Target, the small subunit of an electron transfer flavoprotein from the Terrabacteria group (possibly just one domain): MNIVVCIKQVPDTMDVRINPVTKNLDRTNITGVINPFDKNAIEEAIRLKEKHGGEITAISMGPPQTIEALREALAMGCDHARLLSCREMGGADTLATGYVLSKAVKKIGDVDIVLFGSHAVDADTGQTGPIVAEFLDFKQITFVSQVDIVGGFVTATRMLEEGKEKVRVKLPVVMTVTKHLNTPRYSKPVNIMKAFRKEIPVWSYEDLGCDINLIGIPGSPTIVTEIFEPEKRSEVEMMQGSPQEMVKELVAKLTANHVI

Starting binder, a 121-residue nanobody: QVQLQESGGGLVQPGGSLRLSCAASGRIPWWYAMSWFRQAPGKEREFVAVADGWNGSTFYADSVQGRFTVSRDDAKNTVYLQMNSLKPEDTAVYYCAITDNFYKPNNVLYWGQGTQVTVSA

Here is the predicted structure of the unmutated complex.
Amino acid sequence: MNIVVCIKQVPDTMDVRINPVTKNLDRTNITGVINPFDKNAIEEAIRLKEKHGGEITAISMGPPQTIEALREALAMGCDHARLLSCREMGGADTLATGYVLSKAVKKIGDVDIVLFGSHAVDADTGQTGPIVAEFLDFKQITFVSQVDIVGGFVTATRMLEEGKEKVRVKLPVVMTVTKHLNTPRYSKPVNIMKAFRKEIPVWSYEDLGCDINLIGIPGSPTIVTEIFEPEKRSEVEMMQGSPQEMVKELVAKLTANHVI
Amino acid sequence: QVQLQESGGGLVQPGGSLRLSCAASGRIPWWYAMSWFRQAPGKEREFVAVADGWNGSTFYADSVQGRFTVSRDDAKNTVYLQMNSLKPEDTAVYYCAITDNFYKPNNVLYWGQGTQVTVSA
């Protein structure tokens, strides 16, 4: 069983109280770097590996400090970790992020299951998993609260507003999981120490074979419409309106120049 | 090697606005965060706001949330602090800072010299 877990380091987790002028630094250094909902995805990957054998690779797209979240994933029990990081990936919306993640899944190869948390604390609407499934042409199951794998099929229970739904899907599959699926295990101190020594390769957009126009800000139609955007230096310096007005002006210019 | 120069401080009435700027000289890695701290007379320096280099993420101290806005111009290596609805308790020396980790803004690598903001009737 070859399992990929996609995790996100979020600014709003325990570090939303990033005002540690109280000097309680040991607590800020130890926990809170992984999006809490992604810990359920890691735990389920470990349980599936315990039942069916195989390997777990944790991946995350972010700046160099994101490696801390990947080390926590290793400390929980993931076998490998890959950081997807270069300057060109910065500022990505969920579409551009999903593209980069899909290229990483393809580079890993022979992936049976891709797992996501159902939400992120930074207002992610849970679209990354479905977007990755579309780029991979994988089946998807969202809001999974129970999962079992038998004979190359996944049987899963989804948690919906009107109740639960049971579905059966052939591998490979992308799943988004809820907090009701499991209770994430604690990392043991010895495993944390081992995780700090493990090599975590860093993959640039070139290592992944990405089209540079599909990553970062250029690949992000949502970011182009919502972000106060620096175009070329001269045009950015001339834009002085509200963030929404400046984003609208940028989108108009990019559309006129056939960038989007 | 990085030098930080703040500007834009001054005297303002309660309810008023100021915009601080801080330009960084020298080379900073592309993912480094730029932040603002402040120190009132007789008090310890405290975190105000931070802006990430990766995706423009921001985070604010509770005391300024909703009134202050941090932003960056990466082409100019400049961070800004727009301060609205100023109160007498916002009176302090405001410091620009750089950290290598947005999630750990107190791990300051470089400090500016500070600019005085005074909110007084």

The site combines a strand at target Gln9, Val10 and Pro11, the stretch from Met61 to Glu68, and the segment from Cys86 to Gly91. Its prolines, glycines and methionines make much of it nonpolar, with Glu68 supplying a negative charge. Numbering is sequential along each chain and follows no antibody scheme. All structures and outcomes here come from computation, and none has been measured. Each mutant is built on and compared with the template, meaning the best design so far.

The first mutant combines Trp31Tyr in CDR1 with Trp54Asp in CDR2. Binder Trp31 rests on target Pro63 and Pro64, while Trp54 covers Met61, Gly62, Pro63, Met89 and Gly90 and forms a backbone-to-backbone hydrogen bond with Gly91. Predicted affinity decreases sharply, and no reliable pose emerges. Putting a small carboxylate on such a nonpolar patch is probably costly, although Tyr31 may contribute.

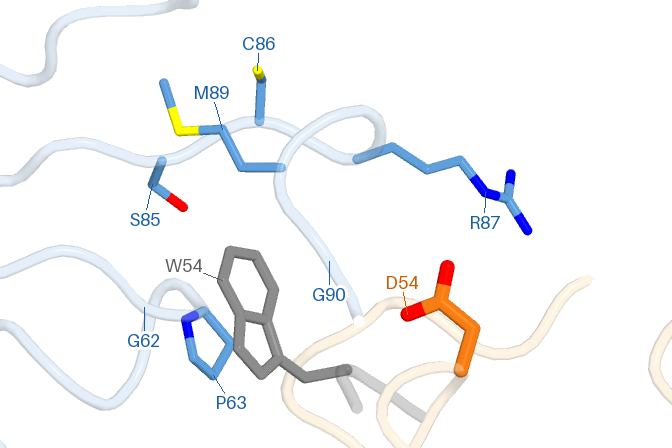
Trp54Asp laid onto the template's pose near target Gly62, Pro63 and Met89, with the old side chain gray, the new one orange and target residues blue. Throughout, dashed lines are the polar contacts of just the one model drawn; only those that persist from model to model count as bonds in the text.

Next come Phe59Ile and Tyr103Lys. Binder Phe59 has no consistent partner, but Tyr103 in CDR3 lies against target Gln9, Val10, Pro11 and Gln65 and hydrogen-bonds to the Gln9 backbone. The result is a predicted loss. The complex is too uncertain to read, but a flexible, charged lysine seems a poor substitute for a ring on this surface.

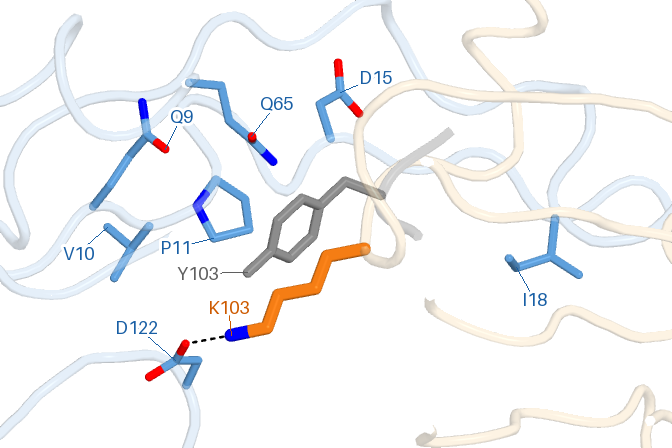
Tyr103Lys with target Gln9, Val10, Pro11 and Gln65.

Trp31Met with Trp54Ser replaces the two binder rings that flank target Pro63. Computed binding goes down a long way, leaving no dependable placement. Serine is uncharged, so lost surface may be enough to explain this: aromatic rings stack well on proline, and neither replacement offers a flat face.

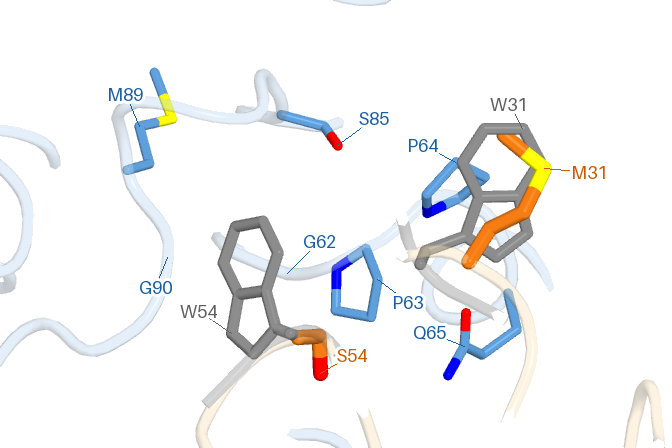
Trp54Ser and Trp31Met overlaid on the template's pose near target Pro63, Pro64 and Met89.

In CDR3, Asn101Gly removes a side chain that leans on target Gln65, and Tyr103Leu replaces the ring over Gln9 to Pro11. Predicted affinity is essentially unchanged, and the template stays. The binder shifts, with Gly101 only grazing Gln65 and Leu103 settling on Gln9 and Pro11. This suggests that a nonpolar side chain can serve at 103 without the tyrosine's hydrogen bond.

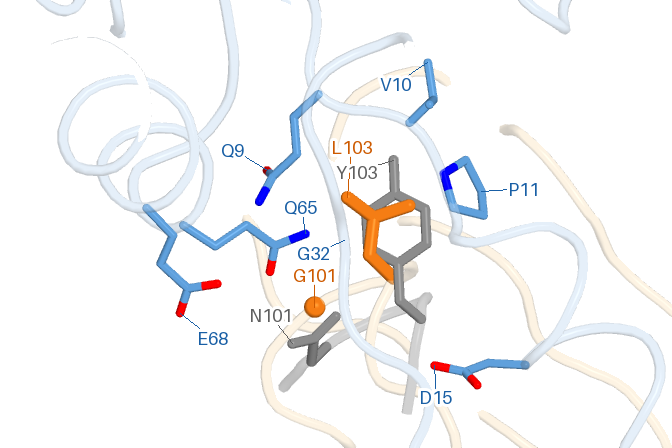
Tyr103Leu and Asn101Gly with target Gln9, Pro11 and Gln65.

Another mutant carries Trp54Asn, Asn55Ser and Phe59Asp, all in CDR2. Of the original residues, Trp54 covers the patch around target Met61 and Met89, Asn55 just brushes Gly91, and Phe59 has no regular contact. The combination is disfavored by the calculation. There is no trustworthy pose to inspect, but a small polar residue at 54 is again the likeliest cause.

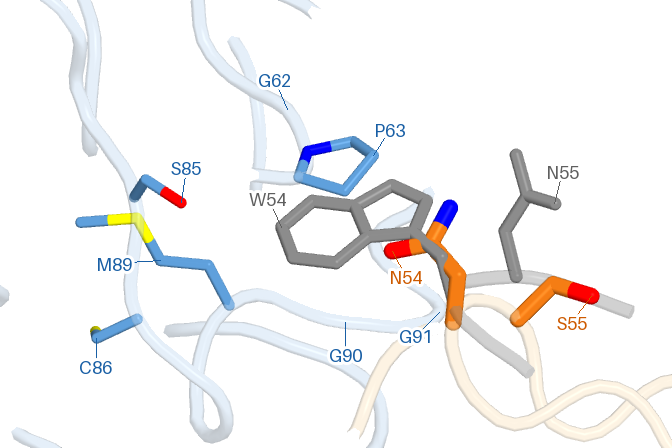
Trp54Asn and Asn55Ser with target Gly62, Met89 and Gly91.

Trp30Leu, Phe59His and Phe102Trp span all three loops. Binder Trp30 bridges target Pro63, Pro64, Cys86 and Arg87, whereas Phe102 only skims Pro11 and Gln65, and Phe59 stays clear. A large predicted loss follows, with no convincing binding mode. Leucine may be too small to span what Trp30 does, though the other mutations could also matter.

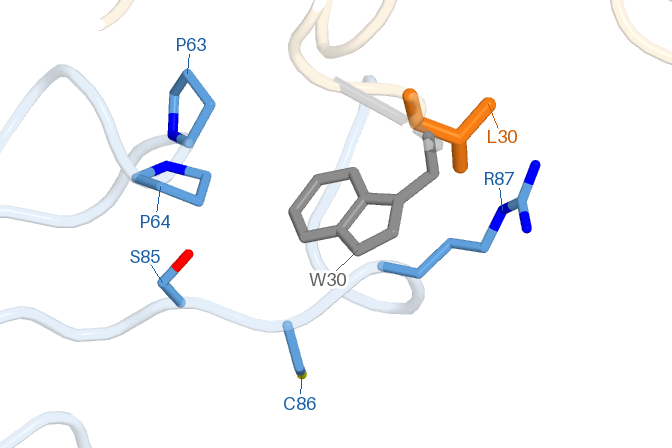
Trp30Leu superimposed on the template's pose beside target Pro63, Pro64, Cys86 and Arg87.

Trp54Phe, Tyr103Gln and Lys104Tyr alter the ring on target Met61 and Met89, the ring on Pro11, and the lysine that forms a salt bridge with Glu68. Together they are predicted to impair binding severely, and the binder cannot be placed reliably. Phenylalanine keeps position 54 aromatic, so suspicion falls more on the polar residue at 103 and the missing positive charge.

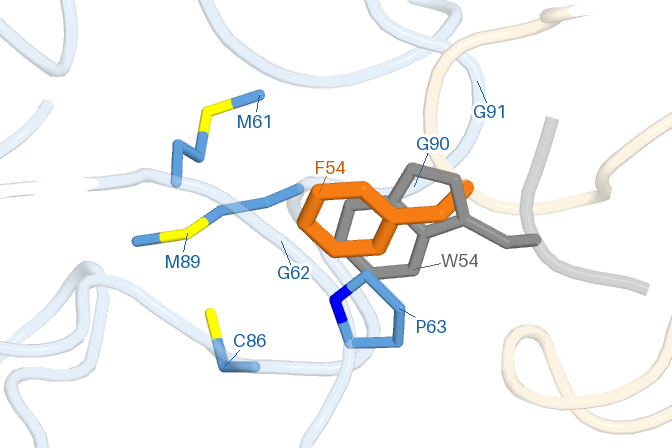
Trp54Phe with target Met61, Pro63, Met89 and Gly90.

With Asn55Thr, Phe59Tyr and Tyr103Glu, the mutations affect a faint contact with target Gly91, a position without a steady partner, and the ring along Gln9 to Pro11. Computed binding goes down. The pose is uncertain, but glutamate would bring an unpaired charge to a nonpolar spot near target Asp15.

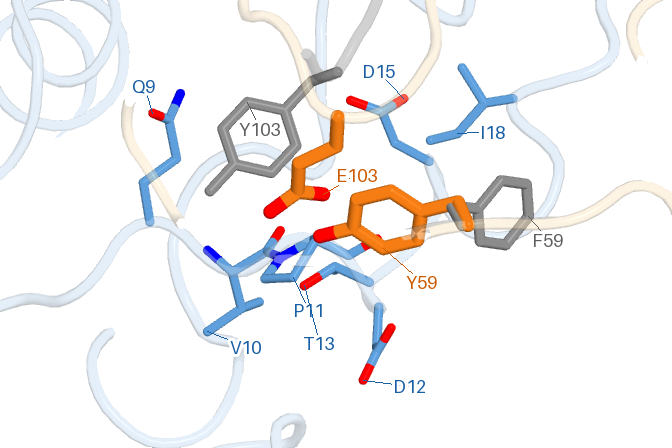
Tyr103Glu and Phe59Tyr laid onto the template's pose near target Gln9, Pro11 and Asp15.

Phe59Val, Asp100Arg and Asn101Met come next. Binder Asn101 sits against target Gln65, Asp100 hardly reaches it, and Phe59 makes no lasting contact. Predicted affinity decreases steeply, with no credible pose. These modest contacts do not explain the drop, though the charge reversal and added bulk might distort CDR3.

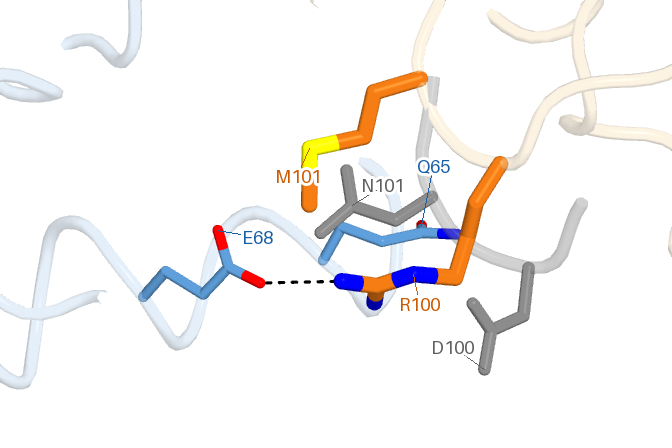
Asn101Met and Asp100Arg with target Gln65 and Glu68.

Asp52Tyr and Ser57Thr change CDR2 residues that have no regular target partner, and Tyr103Arg accompanies them at the ring over target Pro11. The calculation strongly disfavors this mutant and gives no settled complex. Arginine fits the pattern of polar residues faring poorly at 103, but a bulky Tyr52 could also disturb its loop.

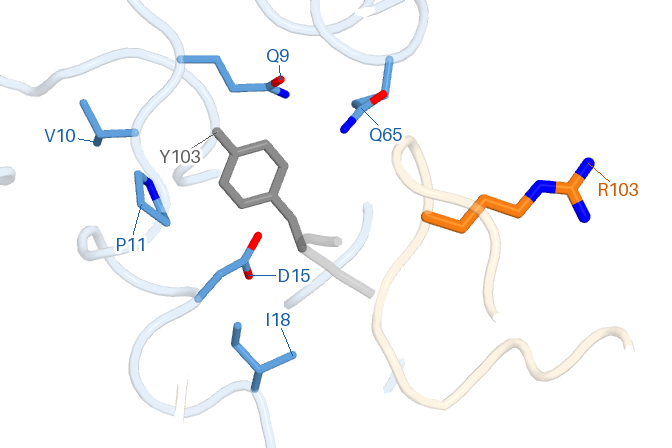
Tyr103Arg overlaid on the template's pose with target Gln9, Val10 and Pro11.

Asp52Glu and Phe102Lys involve one binder residue with no steady contact and one at the very edge of target Pro11 and Gln65. This pair is predicted to impair binding, and its pose is unreliable. Direct contacts offer little explanation, so one or both original residues may help shape the loops.

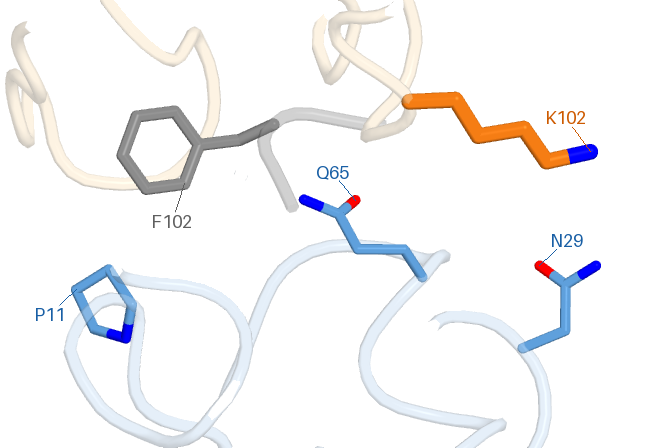
Phe102Lys superimposed on the template's pose near target Pro11, Asn29 and Gln65.

Trp54Phe returns, now with Asn55Trp and Tyr103Phe. In the template, Trp54 lies on the patch around target Met61, Asn55 grazes Gly91, and Tyr103 sits over Pro11 while hydrogen-bonding to Gln9. Predicted affinity increases, and this mutant becomes the template with all three mutations. In a shifted pose, Phe54 keeps the tryptophan's partners and the Gly91 backbone bond, while Trp55 adds packing on Met61 and Gly62. Phe103 gives up the hydrogen bond but extends its reach to Thr31 and Gly32. Broader nonpolar coverage is a plausible reason, although no single mutation can take the credit. The result also suggests that Phe54 was not the main problem in its earlier combination.

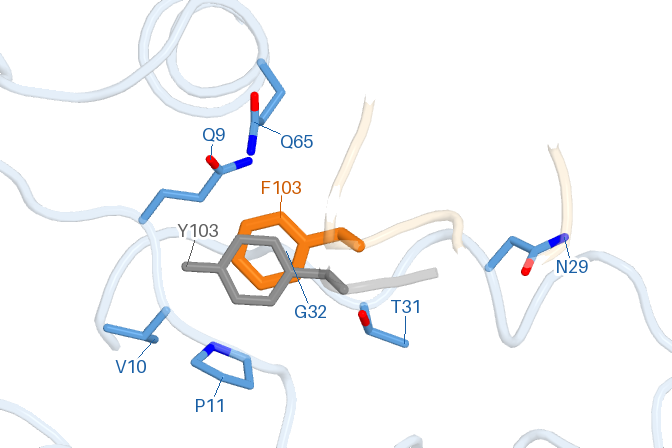
Tyr103Phe with target Gln9, Val10, Pro11, Thr31 and Gly32.

The next mutant adds Trp31Tyr, Asn101Asp and Lys104Asn. In the new template, binder Trp31 touches target Pro64, Asn101 contacts Gln65 and hydrogen-bonds to Glu68, and Lys104 pairs with that same glutamate. The predicted loss is large. The binder adopts a different pose, in which Tyr31 lies on Pro11, Asp101 forms a salt bridge with Lys8, and Asn104 has no stable partner. Removing a positive charge and adding a negative one beside Glu68 probably undermines the original arrangement, and the new salt bridge does not compensate.

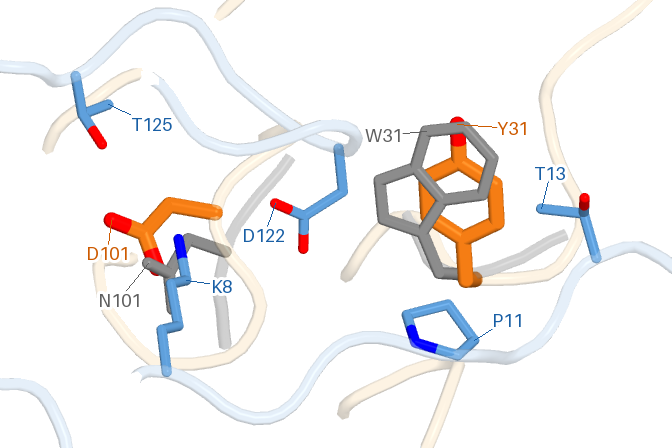
Trp31Tyr and Asn101Asp near target Lys8 and Pro11, with the old binder laid onto the new pose.

Asn101Asp is then combined with Asp52Arg and Asn106Gly. Beforehand, binder Asn101 engages target Gln65 and Glu68, Asp52 lightly brushes Gln65, and Asn106 hydrogen-bonds to Asn29. Computed binding goes down, so the template is retained. The pose slides, putting Arg52 on Pro11 and Asp101 on Pro63, with Gly106 out of contact. Binder Trp31, Trp55 and Phe59 pick up target Pro63, Lys8 and Met14 respectively, but Trp30 leaves both prolines and Phe103 leaves Gln9. Repulsion between Asp101 and Glu68 may contribute, as may the lost bond to Asn29.

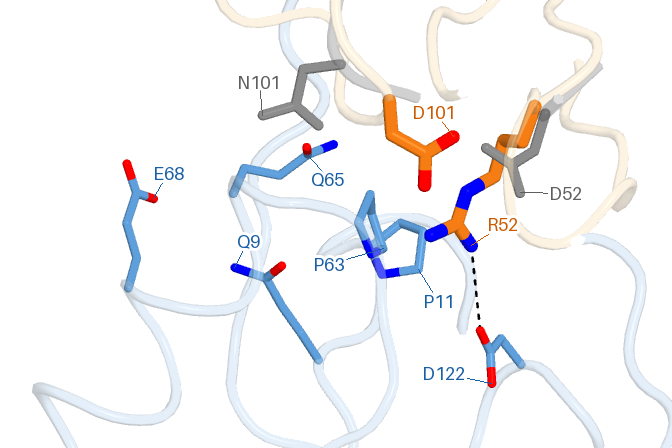
Asn101Asp and Asp52Arg with target Pro11, Pro63, Gln65 and Glu68.

Gly53Pro and Ser57Asn change two CDR2 residues, neither of which touches the target consistently. The pair gives a predicted gain, and both mutations are kept. Pro53 still has no steady partner, Asn57 only just reaches target Asp122, and binder Trp55 loses its contact with Gly62. These contacts do not account for the gain. Proline may stiffen the loop that presents Phe54 and Trp55, but it was not tested alone.

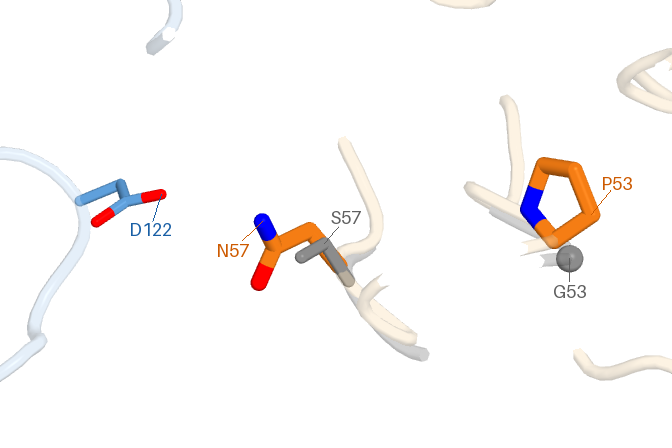
Ser57Asn and Gly53Pro with target Asp122.

That mutant is the best design overall, carrying Gly53Pro, Trp54Phe, Asn55Trp, Ser57Asn and Tyr103Phe. Its predicted binding is far better than the starting nanobody's, although confidence in the modelled interface is only moderate.

Final sequence: QVQLQESGGGLVQPGGSLRLSCAASGRIPWWYAMSWFRQAPGKEREFVAVADPFWGNTFYADSVQGRFTVSRDDAKNTVYLQMNSLKPEDTAVYYCAITDNFFKPNNVLYWGQGTQVTVSA

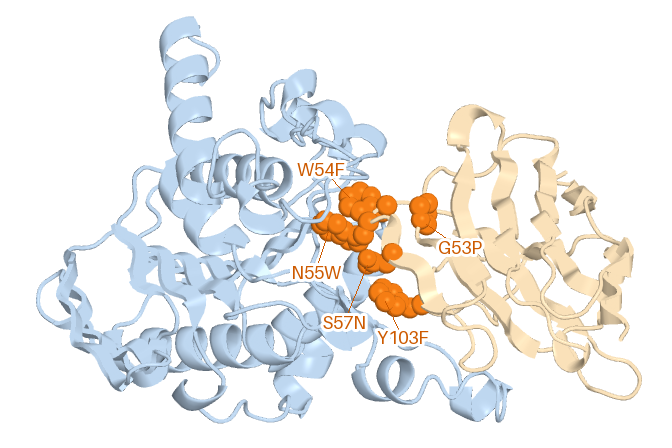
The whole final complex, with the target pale blue, the binder pale orange and side chains that differ from the start as orange spheres.

For this target, the predictions favor aromatic side chains spread over the proline- and glycine-rich surface. Binder Trp30 covers target Pro63, Pro64, Cys86 and Arg87, with Trp31 alongside on Pro64. Position 54 suits a ring, either Phe or Trp, on the patch around Met61 and Met89, with its backbone bonded to Gly91. Trp55 extends that coverage toward Lys8, and the preferred CDR2 also has Pro53 and Asn57. Position 103 suits a nonpolar residue against target Gln9 to Pro11 and Ile30 to Gly32, with Phe in the best design and Leu apparently tolerated.

Around this core, the calculations favor keeping binder Lys104 opposite target Glu68, a neutral residue at 101 beside Gln65, and Asn106 bonded to Asn29. Binder Phe59 and Pro105 both end up against target Ile30. The substitutions to avoid are small polar residues at 54, charged or strongly polar ones at 103, and aspartate at 101. Every mutant that replaces Trp30, Trp31, Asp52, Phe59, Asp100 or Phe102 also shows a predicted loss. Since all mutations were tested in combination, these preferences are inferences, and they are best supported where several mutants agree.